# Antibody substitutions against a KTSC domain-containing protein

A lone lysine sits among aspartates and a glutamate on one helix of the target, a KTSC domain-containing protein from unclassified Betaproteobacteria. The binder, an antibody Fv, covers this helix and the surfaces on either side.

Target sequence: MERKRVNSSKLRSVGYDEKTRTLEIEMSNGQVFQYSGVYPEVYRRFMAAPNPTTFFDDKIADEYAAKRV

Starting Fv: VH: QVQLVESGGGVVRPGRSLRLSCAASGFTVSEIGMNWVRQAPGKGLEWVAYISWLGYKIYYRDSVKGRFTISRDDSKNTLYLQMNSLRTEDTAVYYCARTQRLTTRLGTSSLRIGVWGLGTTVTVSS VL: DIVMTQSPLSLSVTPGEPASISCRSSQSLLNINDNILLDWYLQKPGHSPQLLIYLASNRVSGVPDRFSGSGSGTEYTLKISRVEAEDVGVYYCMQSLQYPLTFGQGTKLEIK

Backbone model:
Amino acid sequence: MERKRVNSSKLRSVGYDEKTRTLEIEMSNGQVFQYSGVYPEVYRRFMAAPNPTTFFDDKIADEYAAKRV
Amino acid sequence: QVQLVESGGGVVRPGRSLRLSCAASGFTVSEIGMNWVRQAPGKGLEWVAYISWLGYKIYYRDSVKGRFTISRDDSKNTLYLQMNSLRTEDTAVYYCARTQRLTTRLGTSSLRIGVWGLGTTVTVSS
Amino acid sequence: DIVMTQSPLSLSVTPGEPASISCRSSQSLLNINDNILLDWYLQKPGHSPQLLIYLASNRVSGVPDRFSGSGSGTEYTLKISRVEAEDVGVYYCMQSLQYPLTFGQGTKLEIK
């Protein structure tokens, strides 16, 4: 999955596959997680957020089923 | 300063309906996940329902599923609980509650139930 | 559903003495991020519940350090090293690992 860098001390890059509704996040420590069932509107708002770290903590981290990649 | 104020409680007969409101201030209800939690007289706490910040995820406890509907009106910054087909076992104080962002050694975490409202009383009796 | 079982359900303590409250879950509360999704609430008489300890062992800002939380797996404990009059109320544990969110039955703490 292709990812885009984000301006965050916690998050390095974010990718999204609309067909599978999978959000993929590379953490600054090198861990990669996939979040399932993420609607495209959530991804669009994530990529537009003024603070990606705050958005992730508030809207993603505990809201969606996650797995390590 | 986050504040949650519930209203719409009252005394009703079984089978009737009530709509509870939770007016939010200090934050926007569409920014965060919201819950309803209830407490029957002299009893413990019981989670009732959840709605996620965009409304895509909605969960109910089994005993209210099909009878209660959690919703919100973003223009009024208000959370609702529509309660239909009320039963005597639905008698309780009803609290709205929101998630809360708190720090840990590993960063931050968003707890499901952090900030509680004041509560509103629903009594269902013959 | 994850069942949360507290013991004791009632506790009467002489001021200045320690108190210990147990909470047992029907399954582990550890999530994929290595967080233990177990929180403790205090409901003082006539008030809404308030968060006391989060993620098993973290005190909320302003909570006295005489309160401590611990545990892992399916067994969790809230301790008060020296009970004070302001500590009276009902203590609840809650799991947030999965829906439905579930609370323990509550432990009523009273002063002798």
């Amino acid at each position: 999955m292709e990812r885009k860098r984000v301006n965050s001390s916690k998050l390095r890059s974010v990718g999204y596959d609309e067909k599978t509704r999978t959000l993929e996040i590379e953490m600054s420590n090198g861990q990669v997680f996939q979040y399932s069932g993420v609607y495209p509107e959530v991804y669009r708002r994530f990529m537009a957020a003024p603070n990606p770290t705050t958005f992730f903590d508030d809207k993603i981290a505990d809201e969606y089923a996650a797995k390590r990649v | 300063q986050v504040q949650l104020v519930e209203s719409g409680g009252g005394v009703v007969r079984p089978g009737r309906s009530l709509r509870l409101s939770c007016a939010a201030s200090g934050f926007t209800v569409s920014e965060i996940g919201m819950n309803w939690v209830r407490q029957a007289p002299g009893k413990g706490l019981e989670w009732v329902a959840y709605i996620s910040w965009l409304g895509y995820k909605i969960y109910y406890r089994d005993s209210v599923k099909g009878r209660f509907t959690i919703s919100r009106d973003d223009s009024k910054n208000t959370l609702y609980l529509q309660m239909n087909s009320l039963r005597t076992e639905d008698t309780a104080v009803y609290y709205c509650a929101r998630t809360q962002r708190l720090t840990t050694r590993l960063g931050t975490s968003s707890l499901r139930i952090g900030v509680w409202g004041l509560g509103t009383t629903v009594t269902v009796s013959s | 559903d994850i069942v949360m079982t507290q013991s004791p359900l009632s506790l009467s303590v002489t001021p200045g003495e320690p108190a210990s409250i147990s909470c047992r879950s029907s399954q582990s509360l550890l999530n994929i991020n290595d967080n233990i999704l177990l929180d403790w609430y205090l409901q003082k008489p006539g008030h809404s519940p308030q968060l006391l300890i989060y993620l098993a062992s973290n005190r909320v800002s302003g909570v006295p350090d005489r309160f401590s939380g611990s545990g892992s797996g399916t067994e969790y404990t809230l301790k008060i090293s020296r009970v004070e009059a302001e500590d009276v109320g009902v203590y609840y544990c809650m799991q947030s690992l999965q829906y439905p969110l579930t609370f323990g039955q509550g432990t009523k703490l009273e002063i002798k």

All structures, and all gains or losses in binding, are computed rather than measured. Binder residues are marked HC (heavy chain) or LC (light chain) and numbered sequentially along each chain, not by an antibody scheme. Each mutant is made from, and compared with, the best design so far, called the template.

## 1. HC R101L

HC R101, in CDR-H3, forms a salt bridge with target D58. Under R101L, predicted affinity holds steady, and the template stays as it is.

Leucine packs against D58, while HC K57 loses its hydrogen bond to the target E63 backbone. The salt bridge may be worth little more than the packing that replaces it.

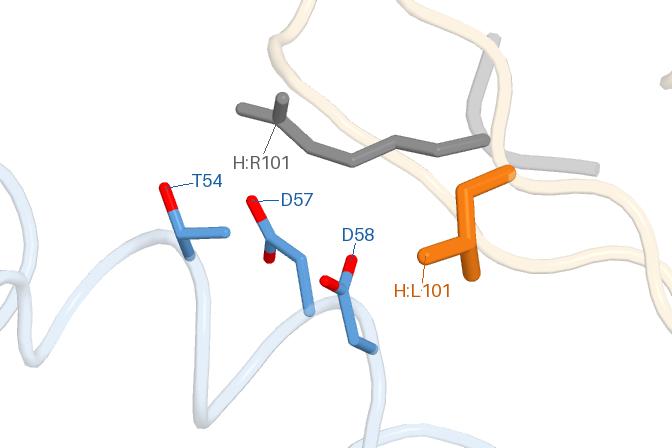
HC R101L beside target T54, D57 and D58, with the old side chain gray, the new one orange and target residues blue. These views use one predicted model apiece and draw its polar contacts as dashes; the text counts only contacts that most of the models share.

## 2. LC N33Y

LC N33, in CDR-L1, only grazes target F33, A61 and D62. Annotation for N33Y: predicted to enhance affinity. This mutant becomes the template.

Tyrosine lies against target F33, Y35, F56 and A61, hydrogen-bonding to Y35 and the A61 backbone. HC R101 also reaches target T54. The ring probably fills an aromatic patch that asparagine is too small to cover, with the hydroxyl anchoring it.

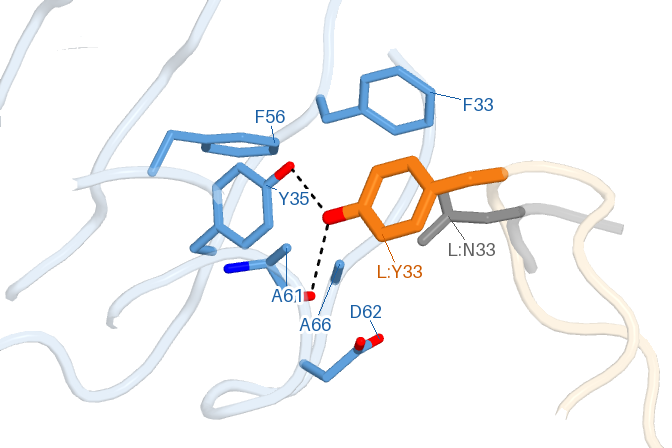
LC N33Y with target F33, Y35, F56 and A61.

## 3. HC W53Q/Y56D and LC I32K

In CDR-H2, HC W53 rests on target V42, R45, F55 and K59, while HC Y56 contacts Y39 and V42 and hydrogen-bonds to E41. LC I32 lies against target F33, A66, K67 and R68, with a backbone hydrogen bond to R68. This variant is predicted to engage the target far less strongly than the template does, and is dropped.

The complex cannot be modelled reliably, so the new contacts are unknown. Trading so much hydrophobic surface for polar groups is a plausible cause, but no single substitution can be blamed.

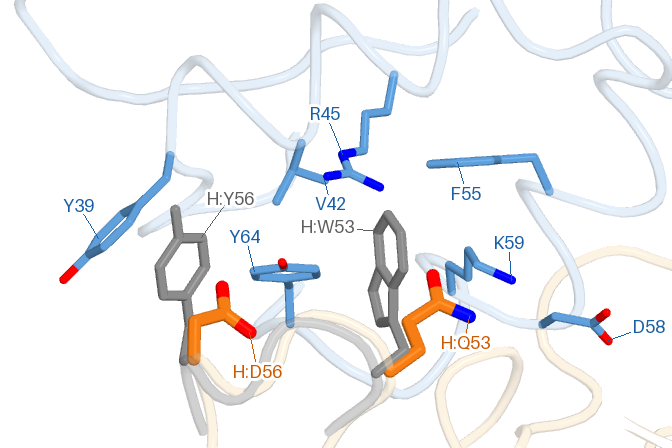
HC W53Q/Y56D laid onto the template's pose, with target Y39, V42, R45, F55 and K59.

## 4. HC S110D

HC S110, in CDR-H3, hydrogen-bonds to target D58. Per the predictions, S110D appears to compromise binding, so serine stays.

Aspartate hydrogen-bonds to the target K59 backbone, its own backbone bonds to D62, and HC L106 meets target M27. However, its carboxylate sits against that of D58, and the repulsion likely outweighs these additions.

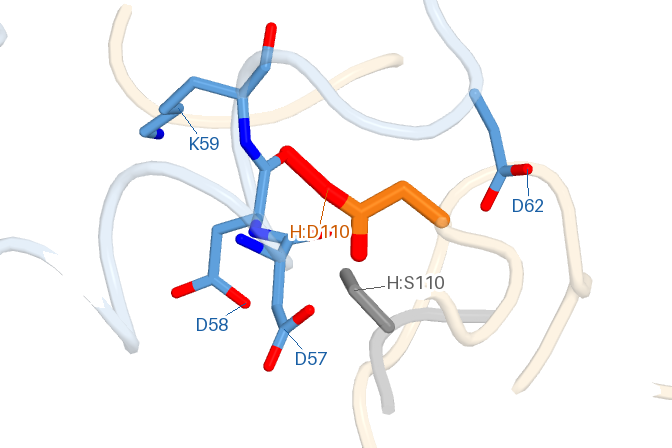
HC S110D with target D57, D58, K59 and D62, the old binder laid onto the new pose.

## 5. LC L37K

LC L37, in CDR-L1, makes only faint contact with target D62. The L37K mutant looks like an improvement in modelled binding and becomes the template.

Lysine forms a salt bridge with D62. HC W53 loses its contact with target V42, and LC D34 its salt bridge with target R68, but giving D62 a positive partner apparently more than compensates.

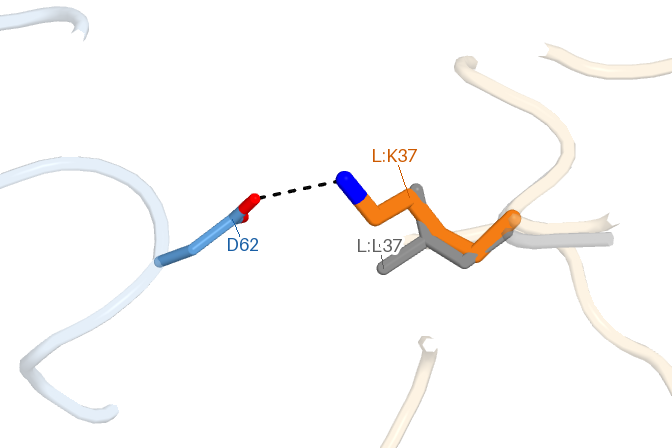
LC L37K beside target D62.

## 6. HC Y56D

HC Y56 leans on target Y39 and V42 and hydrogen-bonds to E41. Under Y56D, predicted affinity goes up, and the substitution is carried forward.

Aspartate hydrogen-bonds to target Y64. HC W53 regains target V42, packs against E63 and hydrogen-bonds to the K59 backbone, while HC K57 stops packing against E63. The smaller residue may let the tryptophan settle more closely. This suggests that the loss in mutant 3 comes from its other substitutions or from the combination.

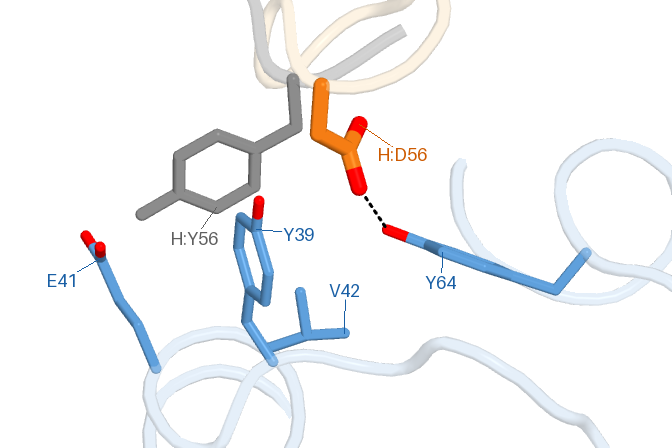
HC Y56D with target Y39, E41, V42 and Y64.

## 7. HC L111H

HC L111, in CDR-H3, packs against target D58 and D62, and its backbone hydrogen-bonds to D62. Annotation for L111H: predicted to reduce affinity. Leucine is retained.

Histidine stays on D62 and bonds to its backbone, but leaves D58. Nearby, HC R101 shifts its packing from target D57 to D58, and HC Y50 and T104 add contacts with target E63 and K10, respectively. Leucine's shape may simply fit better, even between acidic residues.

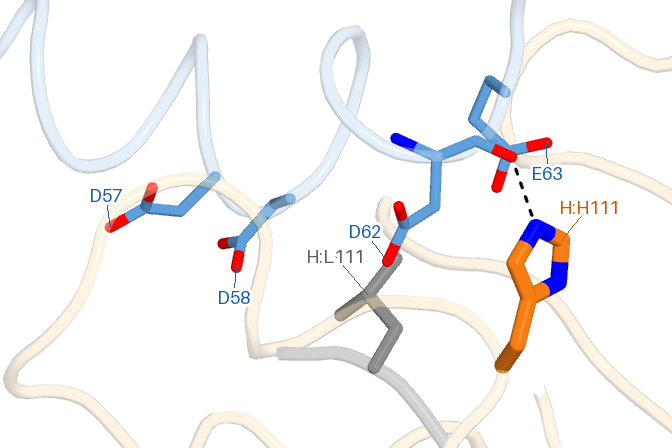
HC L111H with target D57, D58, D62 and E63.

## 8. HC I32V

HC I32, in CDR-H1, brushes target D58 and K59. The I32V variant is predicted to engage the target about as strongly as the template does, and is not adopted here.

Valine makes no consistent target contact, although HC E31 gains a salt bridge with target K59. Removing a methyl group from so marginal a contact probably matters little.

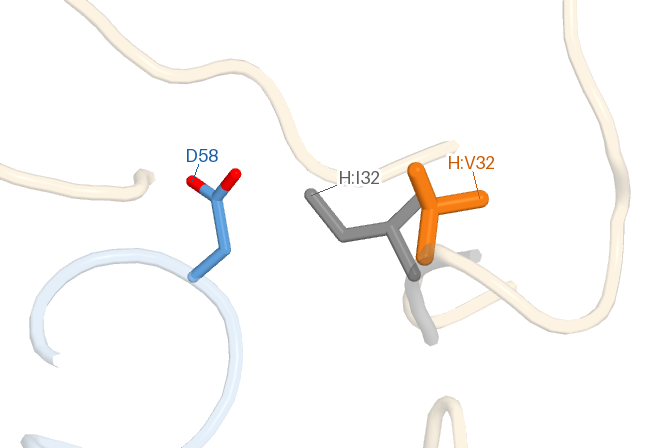
HC I32V near target D58.

## 9. HC I32V/L54F/K57L

HC I32 lightly touches target D58 and K59. In CDR-H2, HC L54 skims target Y39, V42, R45 and Y64, and HC K57 rests on Y64. Per the predictions, I32V/L54F/K57L appears to boost binding, and all three enter the template.

Phenylalanine packs against target Y39, E41, V42 and R45, and leucine against E63 and Y64. Valine again has no lasting contact, and the salt bridge from HC E31 to target K59 reappears. Since I32V alone is neutral, fuller CDR-H2 packing is the likely reason, though L54F and K57L are not separated here.

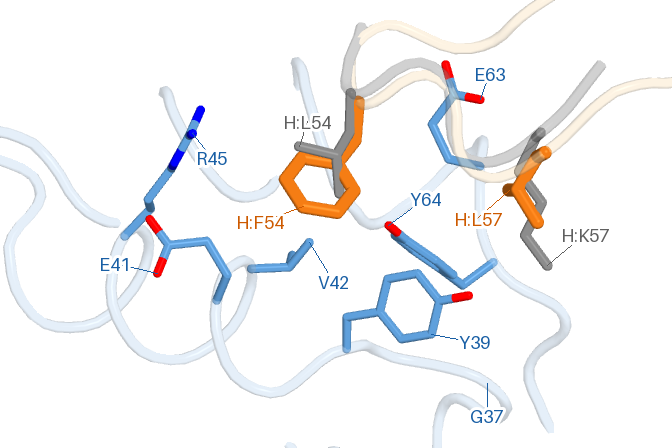
HC L54F/K57L with target Y39, E41, V42, R45, E63 and Y64.

## 10. HC S52N/L57P/R105G

HC S52, in CDR-H2, grazes target E63, and HC L57 covers E63 and Y64. HC R105, in CDR-H3, has no regular partner on the target. The S52N/L57P/R105G mutant looks like a step backward in modelled binding and is set aside.

Asparagine hydrogen-bonds to E63, but proline scarcely reaches E63 or Y64, and HC D56 leaves target Y64 to bond with Y39. Glycine skims target K10, T53 and D57, and HC L106 meets K10. The looser hold on Y64 may explain the loss, although the substitutions' individual effects are unknown.

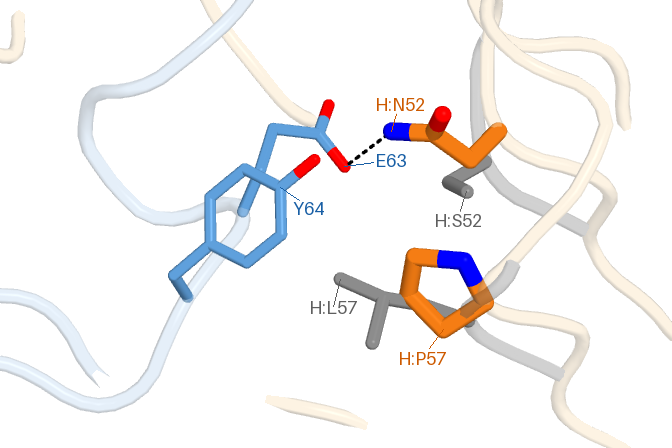
HC S52N/L57P with target E63 and Y64.

## 11. HC R101K

HC R101 now packs against target D57 and D58 and forms a salt bridge with D58. Under R101K, computed affinity holds steady, and arginine stays.

Lysine gives up D57 but preserves both the packing and the salt bridge at D58, which seems to be enough.

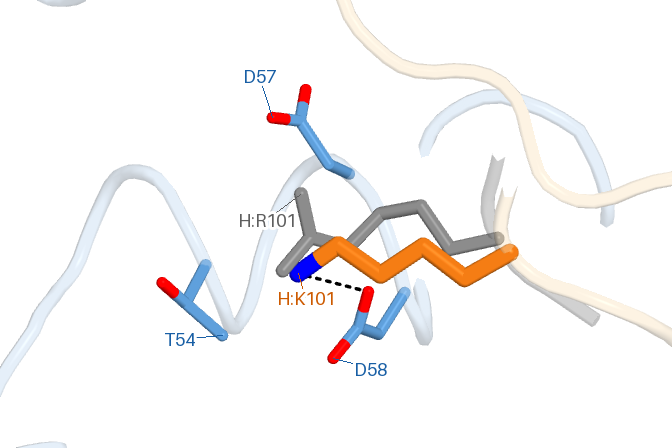
HC R101K with target T54, D57 and D58.

## 12. HC L57W/R101D/L111R

HC L57 contacts target E63 and Y64, HC R101 touches D57 and pairs with D58, and HC L111 spans D58 and D62. Annotation for L57W/R101D/L111R: predicted to reduce affinity sharply. The template is unchanged.

Tryptophan packs against Y64 and hydrogen-bonds to the E63 backbone. HC R111 holds target D62 but loses D58, and HC D101 brings a negative charge close to D58. Other CDR-H3 contacts form, while LC I32 stops packing against target R68. Repulsion at D58 and the loss of HC L111 echo mutants 4 and 7, and either could contribute.

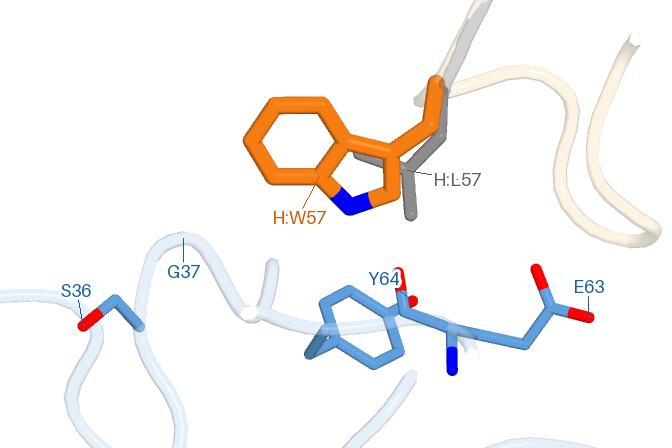
HC L57W with target S36, G37, E63 and Y64.

## 13. HC F54Q

HC F54 lies across target Y39, E41, V42 and R45. The F54Q variant is predicted to engage the target less strongly than the template does, so phenylalanine stays.

Glutamine keeps only the V42 contact. A flexible polar side chain probably cannot replace the ring's broad, flat surface, which supports a role for L54F in mutant 9.

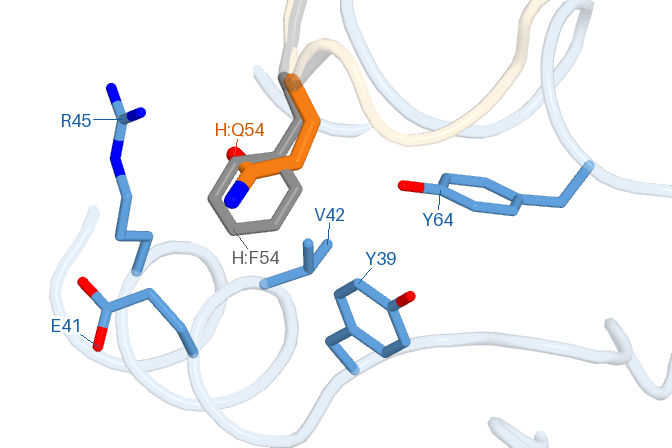
HC F54Q with target Y39, E41, V42 and R45.

## 14. HC Y50H/F54W/S109K

HC Y50, in CDR-H2, hydrogen-bonds to target E63, and HC F54 covers Y39, E41, V42 and R45. HC S109, in CDR-H3, rests on target D57. Per the predictions, Y50H/F54W/S109K appears to compromise binding, and none of it is kept.

Histidine still bonds to E63 and lysine still touches D57, but tryptophan misses Y39. HC W53 also loses target E63, and LC Y33 loses its bond to the target A61 backbone. The altered rings may shift how the Fv sits, though this mutant isolates no single cause.

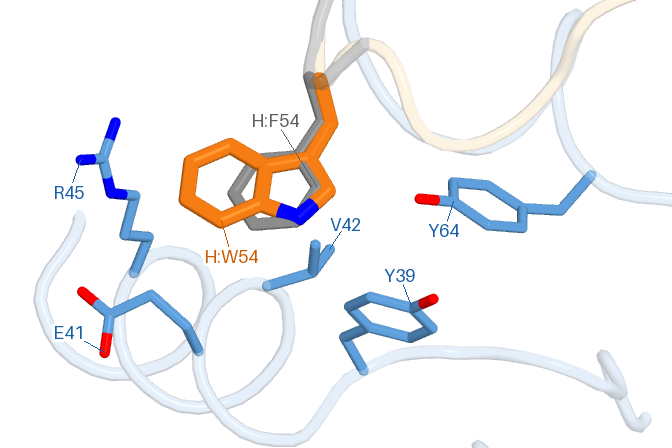
HC F54W with target Y39, E41, V42 and R45.

## 15. HC S109K

HC S109, which contacts target D57, now changes alone. The S109K mutant looks like a wash in modelled binding, and serine remains.

Lysine packs against D57 without forming a salt bridge, so a nearby opposite charge does not guarantee pairing. The loss in mutant 14 therefore more likely involves HC Y50H, F54W or both.

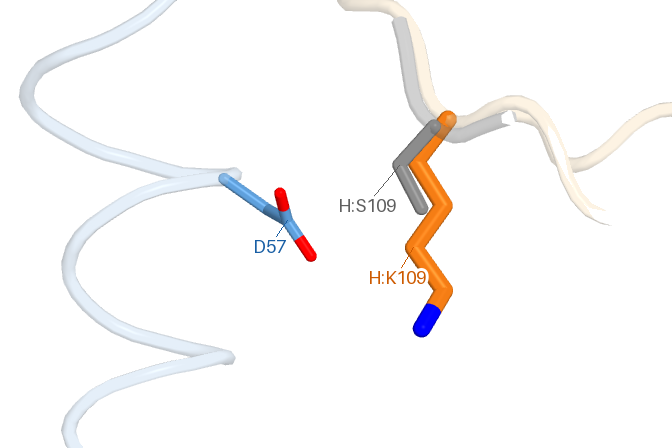
HC S109K beside target D57.

## 16. HC S109Y

The same serine, lying against target D57, is exchanged for an aromatic residue. Under S109Y, predicted affinity is about the same, and the template stands.

Tyrosine finds no stable target contact, while HC T108 takes up the packing against D57. That compensation may explain the tolerance.

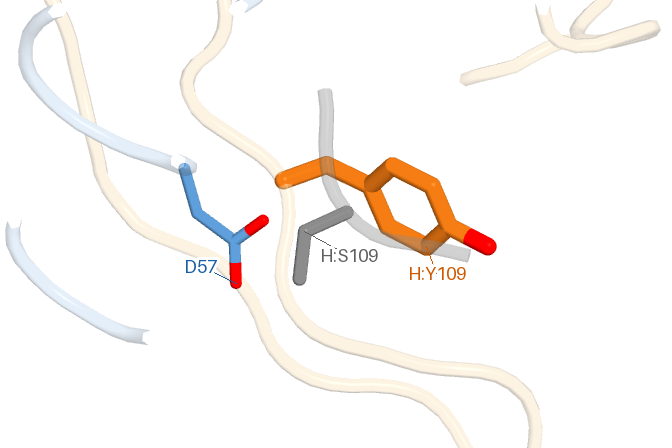
HC S109Y beside target D57.

## 17. LC K37R

LC K37 forms a salt bridge with target D62. Annotation for K37R: predicted to be affinity-neutral. Lysine is retained.

Arginine makes the same bridge, suggesting that positive charge matters more here than side-chain shape.

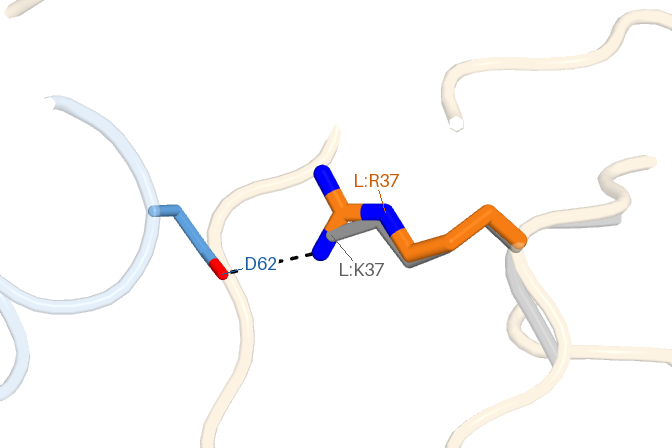
LC K37R beside target D62.

## What the target wants from a binder

The best design is mutant 9, which carries HC I32V/L54F/Y56D/K57L and LC N33Y/L37K. It is predicted to bind far better than the starting Fv, and its interface is modelled with confidence.

Final Fv: VH: QVQLVESGGGVVRPGRSLRLSCAASGFTVSEVGMNWVRQAPGKGLEWVAYISWFGDLIYYRDSVKGRFTISRDDSKNTLYLQMNSLRTEDTAVYYCARTQRLTTRLGTSSLRIGVWGLGTTVTVSS VL: DIVMTQSPLSLSVTPGEPASISCRSSQSLLNIYDNIKLDWYLQKPGHSPQLLIYLASNRVSGVPDRFSGSGSGTEYTLKISRVEAEDVGVYYCMQSLQYPLTFGQGTKLEIK

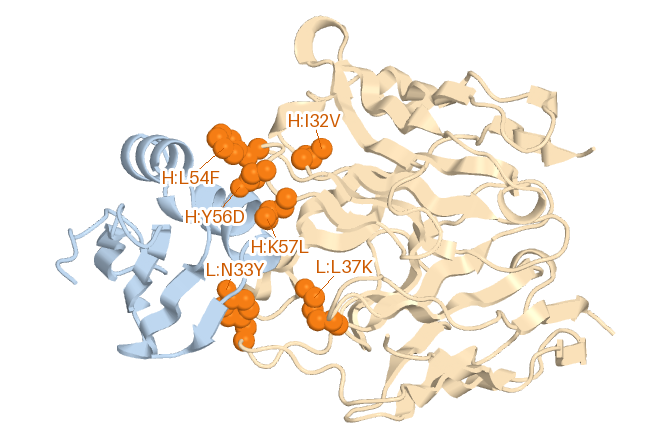
The final complex, with the target pale blue, the binder pale orange and side chains that differ from the start as orange spheres.

The predictions favor aromatic and aliphatic packing on both sides of the acidic helix. On one side, HC W53 lies over target F55 and K59, HC F54 covers the Y39 and V42 patch, and HC L57 meets E63 and Y64. At HC 56, a short aspartate bonded to Y64 does better than tyrosine. On the other side, LC Y33 packs and hydrogen-bonds around target F33, Y35 and A61, while LC I32 follows the strand from A66 to R68.

On the helix itself, the predictions favor lysine or arginine at LC 37, opposite target D62, and leucine over histidine at HC 111. Positive charge does not help everywhere: HC 101 accepts leucine as readily as arginine or lysine, and HC 109 gains nothing from lysine or tyrosine.

They disfavor acidic side chains near target D58 and glutamine in place of HC F54. With less certainty, because these changes come only in combinations, they also argue against polar replacements for HC W53 and LC I32, proline at HC 57, and HC Y50H/F54W.